Engineer: The target is a pentatricopeptide repeat-containing protein from Kingdonia uniflora.

Target sequence: MVRESDVKPDQVTFVALISACSHAGLVEEGLTYFKEMDKEYGITPLDENHGYVVDLLARAGRLDEAKSFIAAMPKKPGPSVWGALRSAFKIYKEISK

Starting minibinder: MTYREIRKAIRVLRIFIRLADRRIAGYGGNPYAALSPIMYRNYLRARRFLKYLERAAARIENN

Predicted starting complex, target first:
């Protein structure tokens, strides 16, 4: 009896899972999927996936981690990451009032 | 994916889909009014993948 499946995640799978985590506020789950897509499955994360991770961290108040995450990106931030940064900045401006 | 990973992914996808469905209902059942084009694409992908994972989990559970 096999407790393992033939399910093989691909690029579309991780976009779906990470976006779902981002929308639902599942921070640790989203971070784990992001690491697994690259490290376990060899799937290069898209700008969209980076943007979802930035959103997750920022909404959790984990700004230092979001900063470190952006700094570690192999390419410069694209539209999804910049959009997430704008939202993050707005949130922290409101909190610091 | 292991059975544990499949069950975790099912839970994640169900949470997202339920939140999106609630928003769509708030817009008279119109997903184009409720969700951005990218989020609607991700919603449809999540629904398809959820069905696939549920079938895979059921096969394992029936053994």
């Amino acid at each position: 009896m096999v407790r393992e499946s033939d399910v093989k995640p691909d690029q579309v799978t991780f976009v779906a899972l990470i976006s779902a985590c981002s929308h639902a506020g599942l921070v640790e789950e989203g971070l784990t999927y992001f690491k697994e897509m690259d490290k376990e499955y060899g799937i290069t994360p898209l700008d969209e996936n980076h943007g979802y991770v930035v959103d997750l961290l920022a909404r959790a108040g984990r700004l230092d981690e979001a900063k470190s995450f952006i700094a570690a990106m192999p390419k410069k931030p694209g539209p999804s990451v910049w959009g997430a940064l704008r939202s993050a900045f707005k949130i922290y401006k409101e909190i610091s009032k | 994916m292991t059975y544990r990973e499949i069950r975790k992914a099912i839970r994640v996808l169900r949470i997202f889909i339920r939140l999106a469905d609630r928003r769509i209902a708030g817009y008279g059942g119109n997903p184009y009014a409720a969700l951005s084009p990218i989020m609607y694409r991700n919603y449809l992908r999540a629904r398809r993948f959820l069905k696939y994972l549920e079938r895979a989990a059921a096969r394992i559970e029936n053994n």

Analyst: Every structure and every verdict on binding here is computed, not measured.

Engineer: Round 1 changes the binder's Y to L at position 3, F to I at position 16 and I to F at position 60. Y3 and I60 contact target R3, while F16 rests on target A20 and H23. What happens?

Analyst: The variant is far less likely to bind, by the model, and has no reliable pose. Losing the ring at 16 may matter, but the three effects can't be separated.

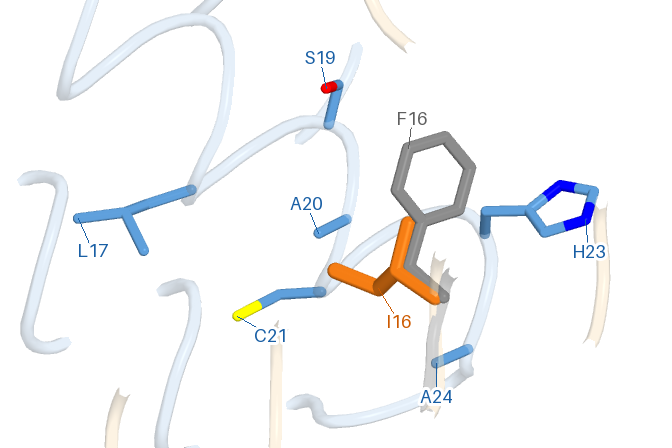
F to I at position 16, overlaid on the earlier pose near target A20 and H23, with the old side chain gray, the new one orange and target residues blue. Each close-up shows one of several predicted models, with close polar atoms joined by dashes; a bond that most other predictions lack is treated as absent in the text.

Engineer: Round 2 is K to T at position 8, in the first helix, where lysine grazes target E29, T32 and Y33.

Analyst: It comes out far behind in the prediction, with no convincing placement. Such light contacts hardly explain that, though the positive charge may complement target E29.

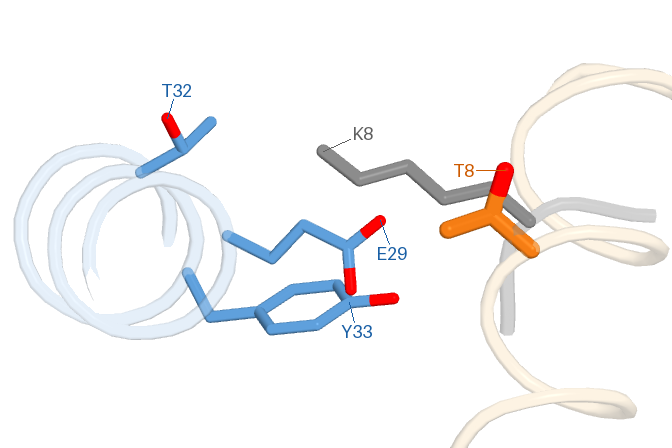
K to T at position 8, beside target E29, T32 and Y33.

Engineer: Round 3 is M to I at position 1. This loop residue hydrogen-bonds through its backbone to target S5 and V7, and lies against V7 and P9.

Analyst: The modelled interaction gets much weaker, and the pose is uncertain. Isoleucine branches near the backbone and may fit less easily than flexible methionine.

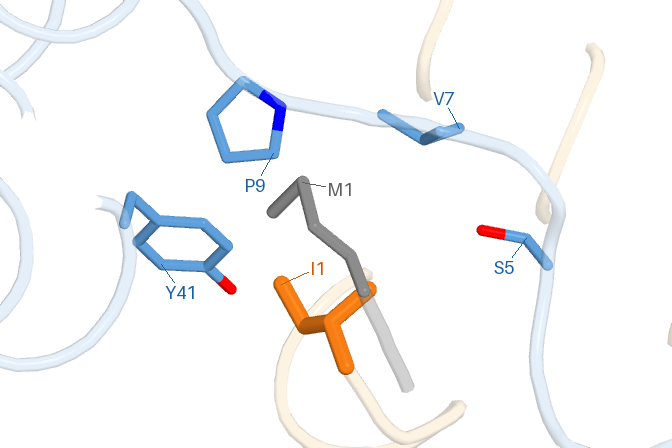
M to I at position 1, overlaid on the earlier pose near target S5, V7 and P9.

Engineer: Round 4 combines L to Q at position 13, F to A at position 16 and F to G at position 49. On the target, the first touches L17, the second A20 and H23, and the third T13.

Analyst: Together they are predicted to be strongly deleterious. No clear complex forms, plausibly because so much hydrophobic surface disappears from both helices.

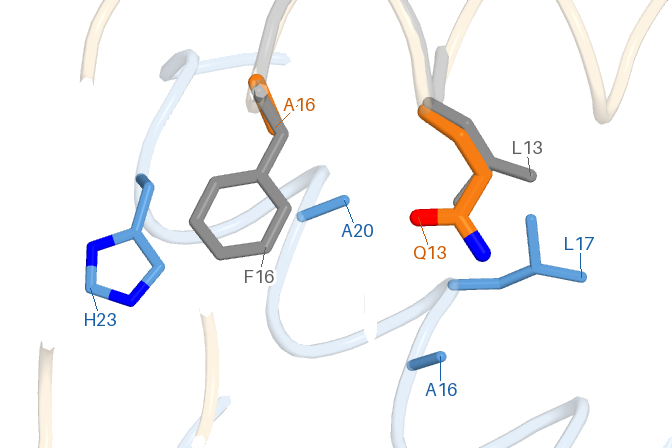
L to Q at position 13 and F to A at position 16, facing target L17, A20 and H23.

Engineer: Round 5 pairs K to L at position 8, near target E29, with V to Q at position 12, which sits against target C21 and L26.

Analyst: The pair badly underperforms in silico, without a dependable pose. The lost charge or a polar amide on a nonpolar patch could be responsible.

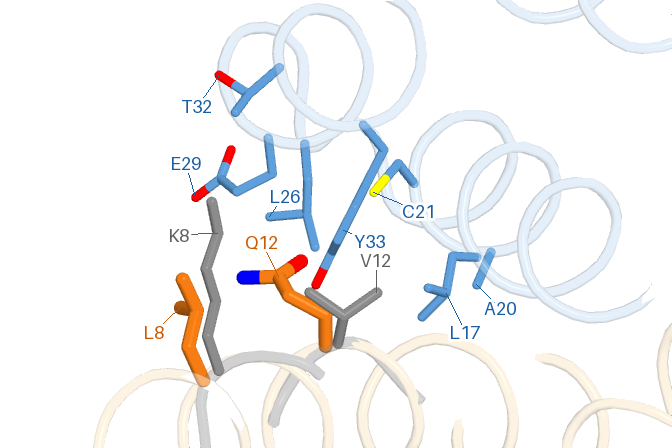
K to L at position 8 and V to Q at position 12, overlaid on the earlier pose near target C21, L26 and E29.

Engineer: What about round 6, L to P at position 53? That leucine only brushes target V7.

Analyst: It falls far behind in the prediction, so the starting design remains the baseline. The pose is unresolved, probably because proline, lacking a backbone hydrogen-bond donor, disrupts the second helix.

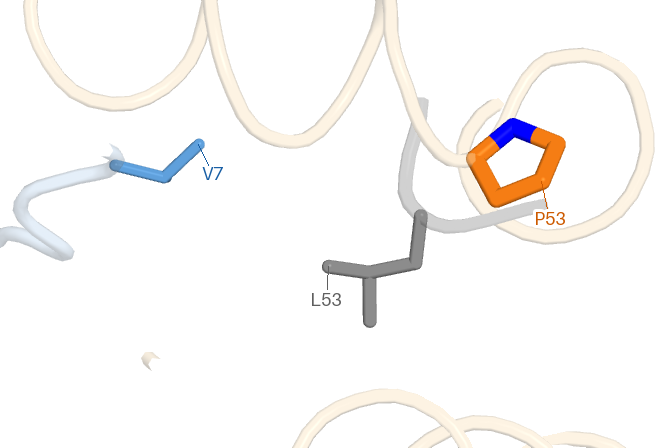
L to P at position 53, near target V7.

Engineer: Round 7 makes K to A at position 51, in the second helix, and N to W at position 63, at the tail. Neither old residue touches the target consistently.

Analyst: This variant outperforms in silico and becomes the baseline. The new residues make no steady contact either, so the contacts don't explain the gain.

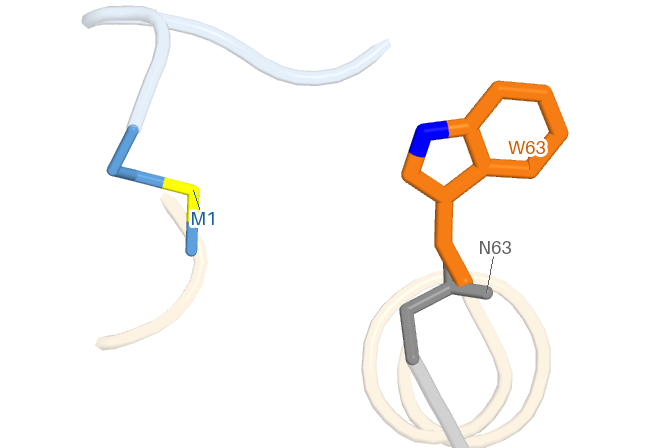
N to W at position 63, shown with target M1.

Engineer: Round 8 has M to V at position 1, R to N at position 45 and F to Y at position 49. Binder M1 pairs with the target backbone, R45 touches target V12, and F49 covers target T13 and L17.

Analyst: The modelled interaction gets far weaker. Binder V1 touches target V7, P9 and Y41 but loses the backbone hydrogen bonds, one possible cause. N45 still meets target V12, while Y49 touches target V7 and T13, leaving L17.

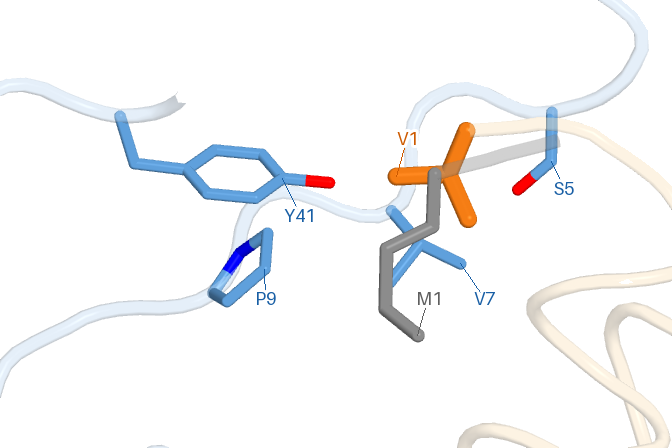
M to V at position 1, among target S5, V7, P9 and Y41.

Engineer: Round 9 brings F to V at position 16, over target A20 and H23, and R to E at position 45, against target V12.

Analyst: By the model, binding is much less likely, and no pose stands out. Valine may be too short, and glutamate may be repelled by target E48.

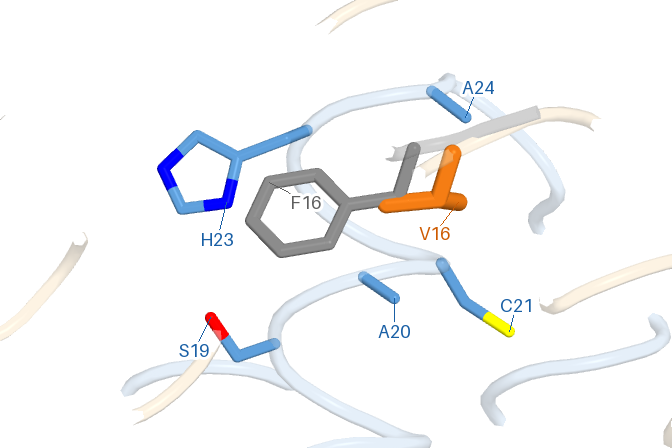
F to V at position 16, facing target A20 and H23.

Engineer: Round 10 takes M to Q at position 1, F to Q at position 49 and R to K at position 59. Binder M1 lies on target V7 and P9, F49 lies on target T13 and L17, and R59 forms a salt bridge with target D6.

Analyst: The set is predicted to be highly deleterious, leaving no trustworthy pose. Lysine keeps the charge, so the polar glutamines are likelier causes, though neither is isolated.

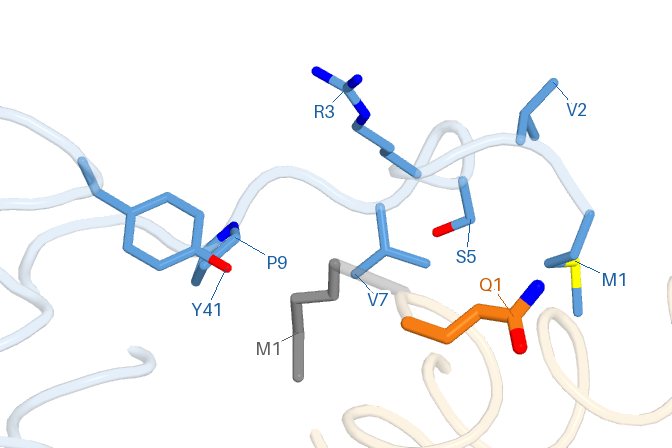
M to Q at position 1, overlaid on the earlier pose near target S5, V7 and P9.

Engineer: Round 11 is K to I at position 8, again replacing the lysine that skims target E29, T32 and Y33.

Analyst: It underperforms severely in silico and can't be placed reliably. Polar threonine and nonpolar isoleucine fare alike, suggesting that lysine's charge matters, or that their shared branching near the backbone suits this helix poorly.

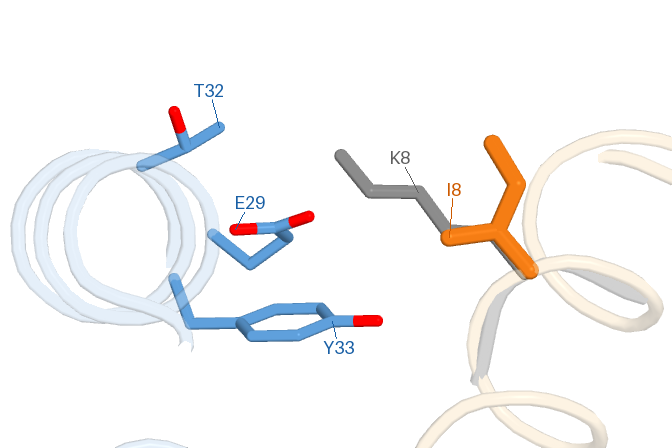
K to I at position 8, overlaid on the earlier pose beside target E29, T32 and Y33.

Engineer: Round 12 joins L to Q at position 19 with A to L at position 46. Binder L19 rests on target A24, and A46 just reaches target A16.

Analyst: They come out far behind in the prediction, with no settled pose. Glutamine may spoil a nonpolar contact, or leucine may crowd a tight space.

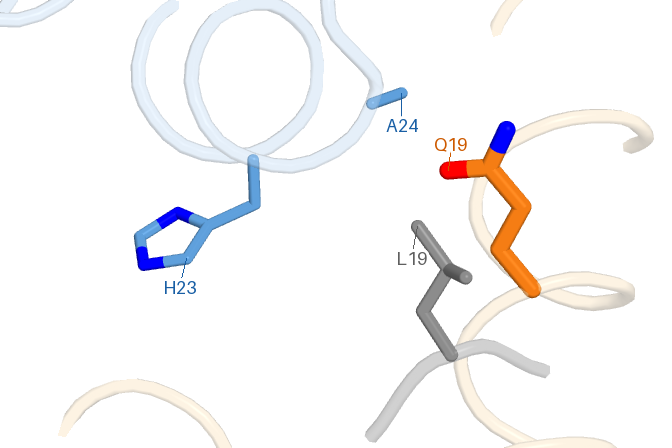
L to Q at position 19, near target H23 and A24.

Engineer: Round 13 is N to D at position 42, in the second helix. The asparagine touches target S19 and hydrogen-bonds to target Y52.

Analyst: The modelled interaction gets stronger, and the replacement enters the baseline. D42 lies against target S19, H23 and Y52, hydrogen-bonding to the latter two. That added bond probably helps outweigh the like charge of nearby target E48. Elsewhere, binder A9 gains contact with target L17, I15 with target L26, and R41 hydrogen-bonds to target Y52, while R45 leaves target V12.

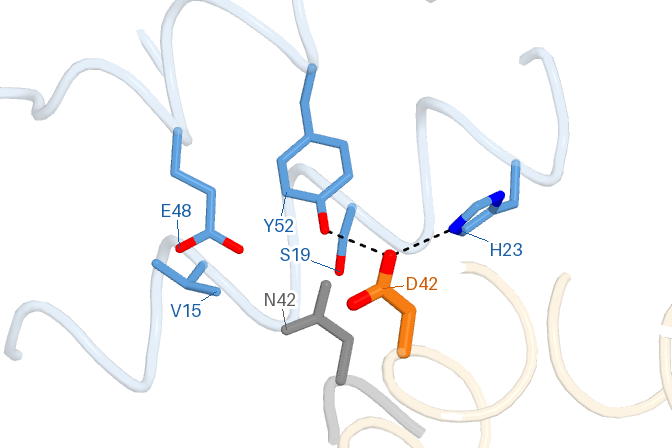
N to D at position 42, among target S19, H23, E48 and Y52.

Engineer: Round 14 makes V to L at position 12, L to V at position 13 and L to Q at position 19. The first two touch target L26 and L17 respectively, and the third grazes target H23 and A24.

Analyst: The model rates this far less likely to bind and finds no firm pose. The helix face may need particular shapes, although Q19, shared with round 12, could also be responsible.

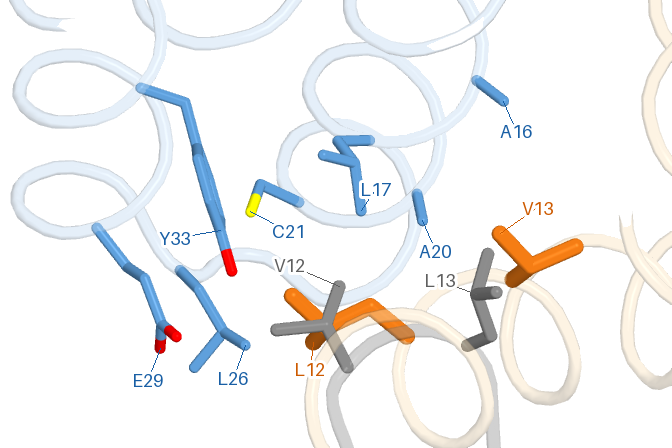
V to L at position 12 and L to V at position 13, facing target L17 and L26.

Engineer: Round 15 has F to L at position 49, A to L at position 56 and W to N at position 63. Binder F49 covers target T13, A16 and L17, A56 brushes target V7, and W63 by now rests on target M1 and V2.

Analyst: The combination is predicted to be beneficial and becomes the baseline. L49 keeps the same partners, L56 settles against target V7, and N63 has no steady contact. Binder M1 and I6 stop packing against target V7, and R45 loses target A16. Leucine's longer reach at 56 may help, but no replacement is tested alone.

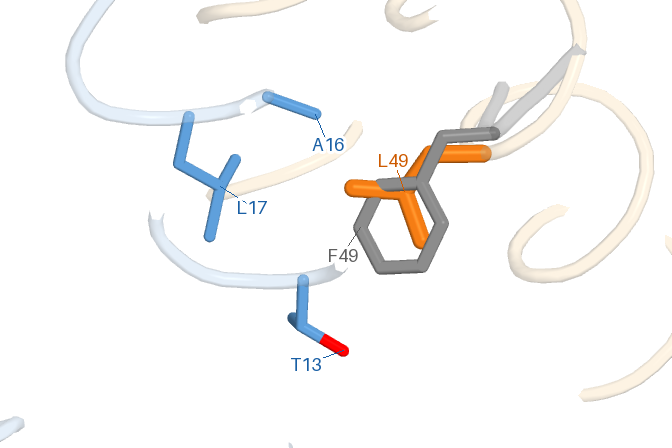
F to L at position 49, against target T13, A16 and L17.

Engineer: Round 16 is D to Y at position 42 with R to F at position 45. Binder D42 hydrogen-bonds to target H23 and Y52, while R45 touches target V15 and forms a salt bridge with target E48.

Analyst: The modelled interaction weakens sharply, with no credible pose. Bulky rings probably fit poorly in this polar network, and phenylalanine can't form the salt bridge.

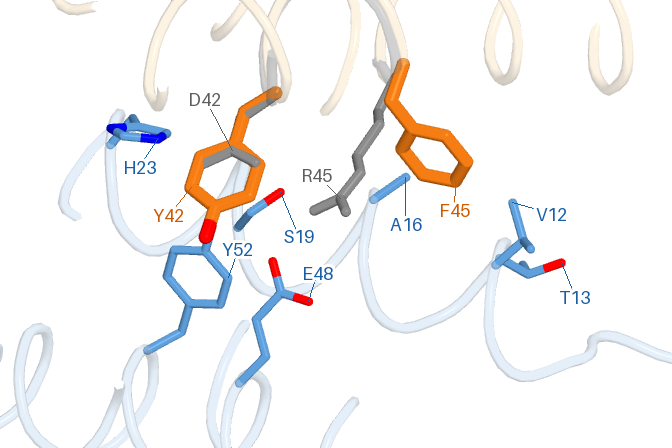
D to Y at position 42 and R to F at position 45, overlaid on the earlier pose near target H23, E48 and Y52.

Engineer: Round 17 brings I to W at position 15, I to W at position 38 and D to N at position 42. Binder I15 meets target L26, I38 skims target Y52, and D42 bonds to target H23 and Y52.

Analyst: It lands far behind in the prediction, and its placement is uncertain. Undoing round 13 likely costs something, and the large tryptophans may add crowding.

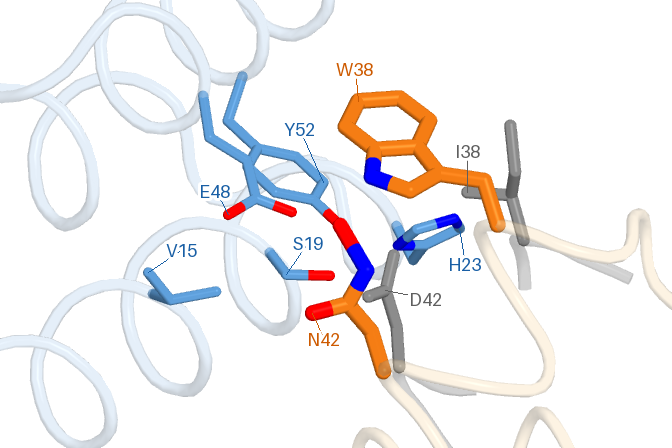
D to N at position 42 and I to W at position 38, near target H23, E48 and Y52.

Engineer: Which design is best overall?

Analyst: The one from round 15, which is far more likely to bind than the start, by the model. It carries D42, L49, A51 and L56.

Its sequence: MTYREIRKAIRVLRIFIRLADRRIAGYGGNPYAALSPIMYRDYLRARRLLAYLERLAARIENN

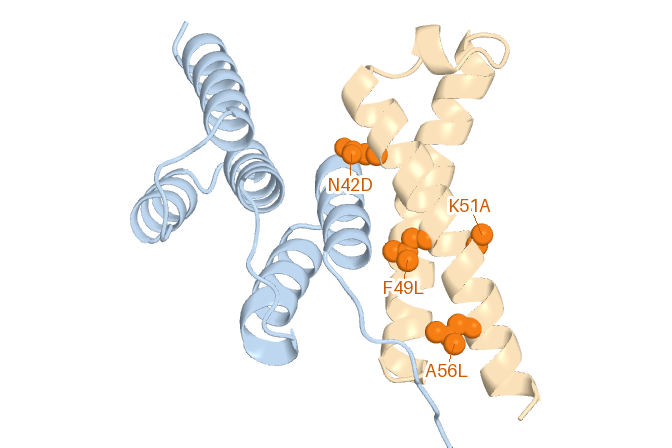
The final complex, with the target pale blue, the binder pale orange and side chains that differ from the start as orange spheres.

Engineer: What does this target want from a binder?

Analyst: The predictions favor a fitted hydrophobic face. On the binder's first helix, A9 and L13 meet target L17, V12 and I15 meet target L26, F16 covers target A20 and H23, and L19 meets target A24. On the second, leucines suit 49, over target T13, A16 and L17, and 56, on target V7. Support for these comes from modelled contacts and grouped replacements.

Single replacements make a clearer case for methionine at 1, lysine at 8 and aspartate at 42, which hydrogen-bonds to target H23 and Y52. Beside it, binder R41 and R45 pair with target E48. The predictions disfavor branched residues at 1 and 8 and proline at 53, and, less certainly, polar residues on the hydrophobic face, a smaller side chain at 16, or aromatic rings at 42 and 45.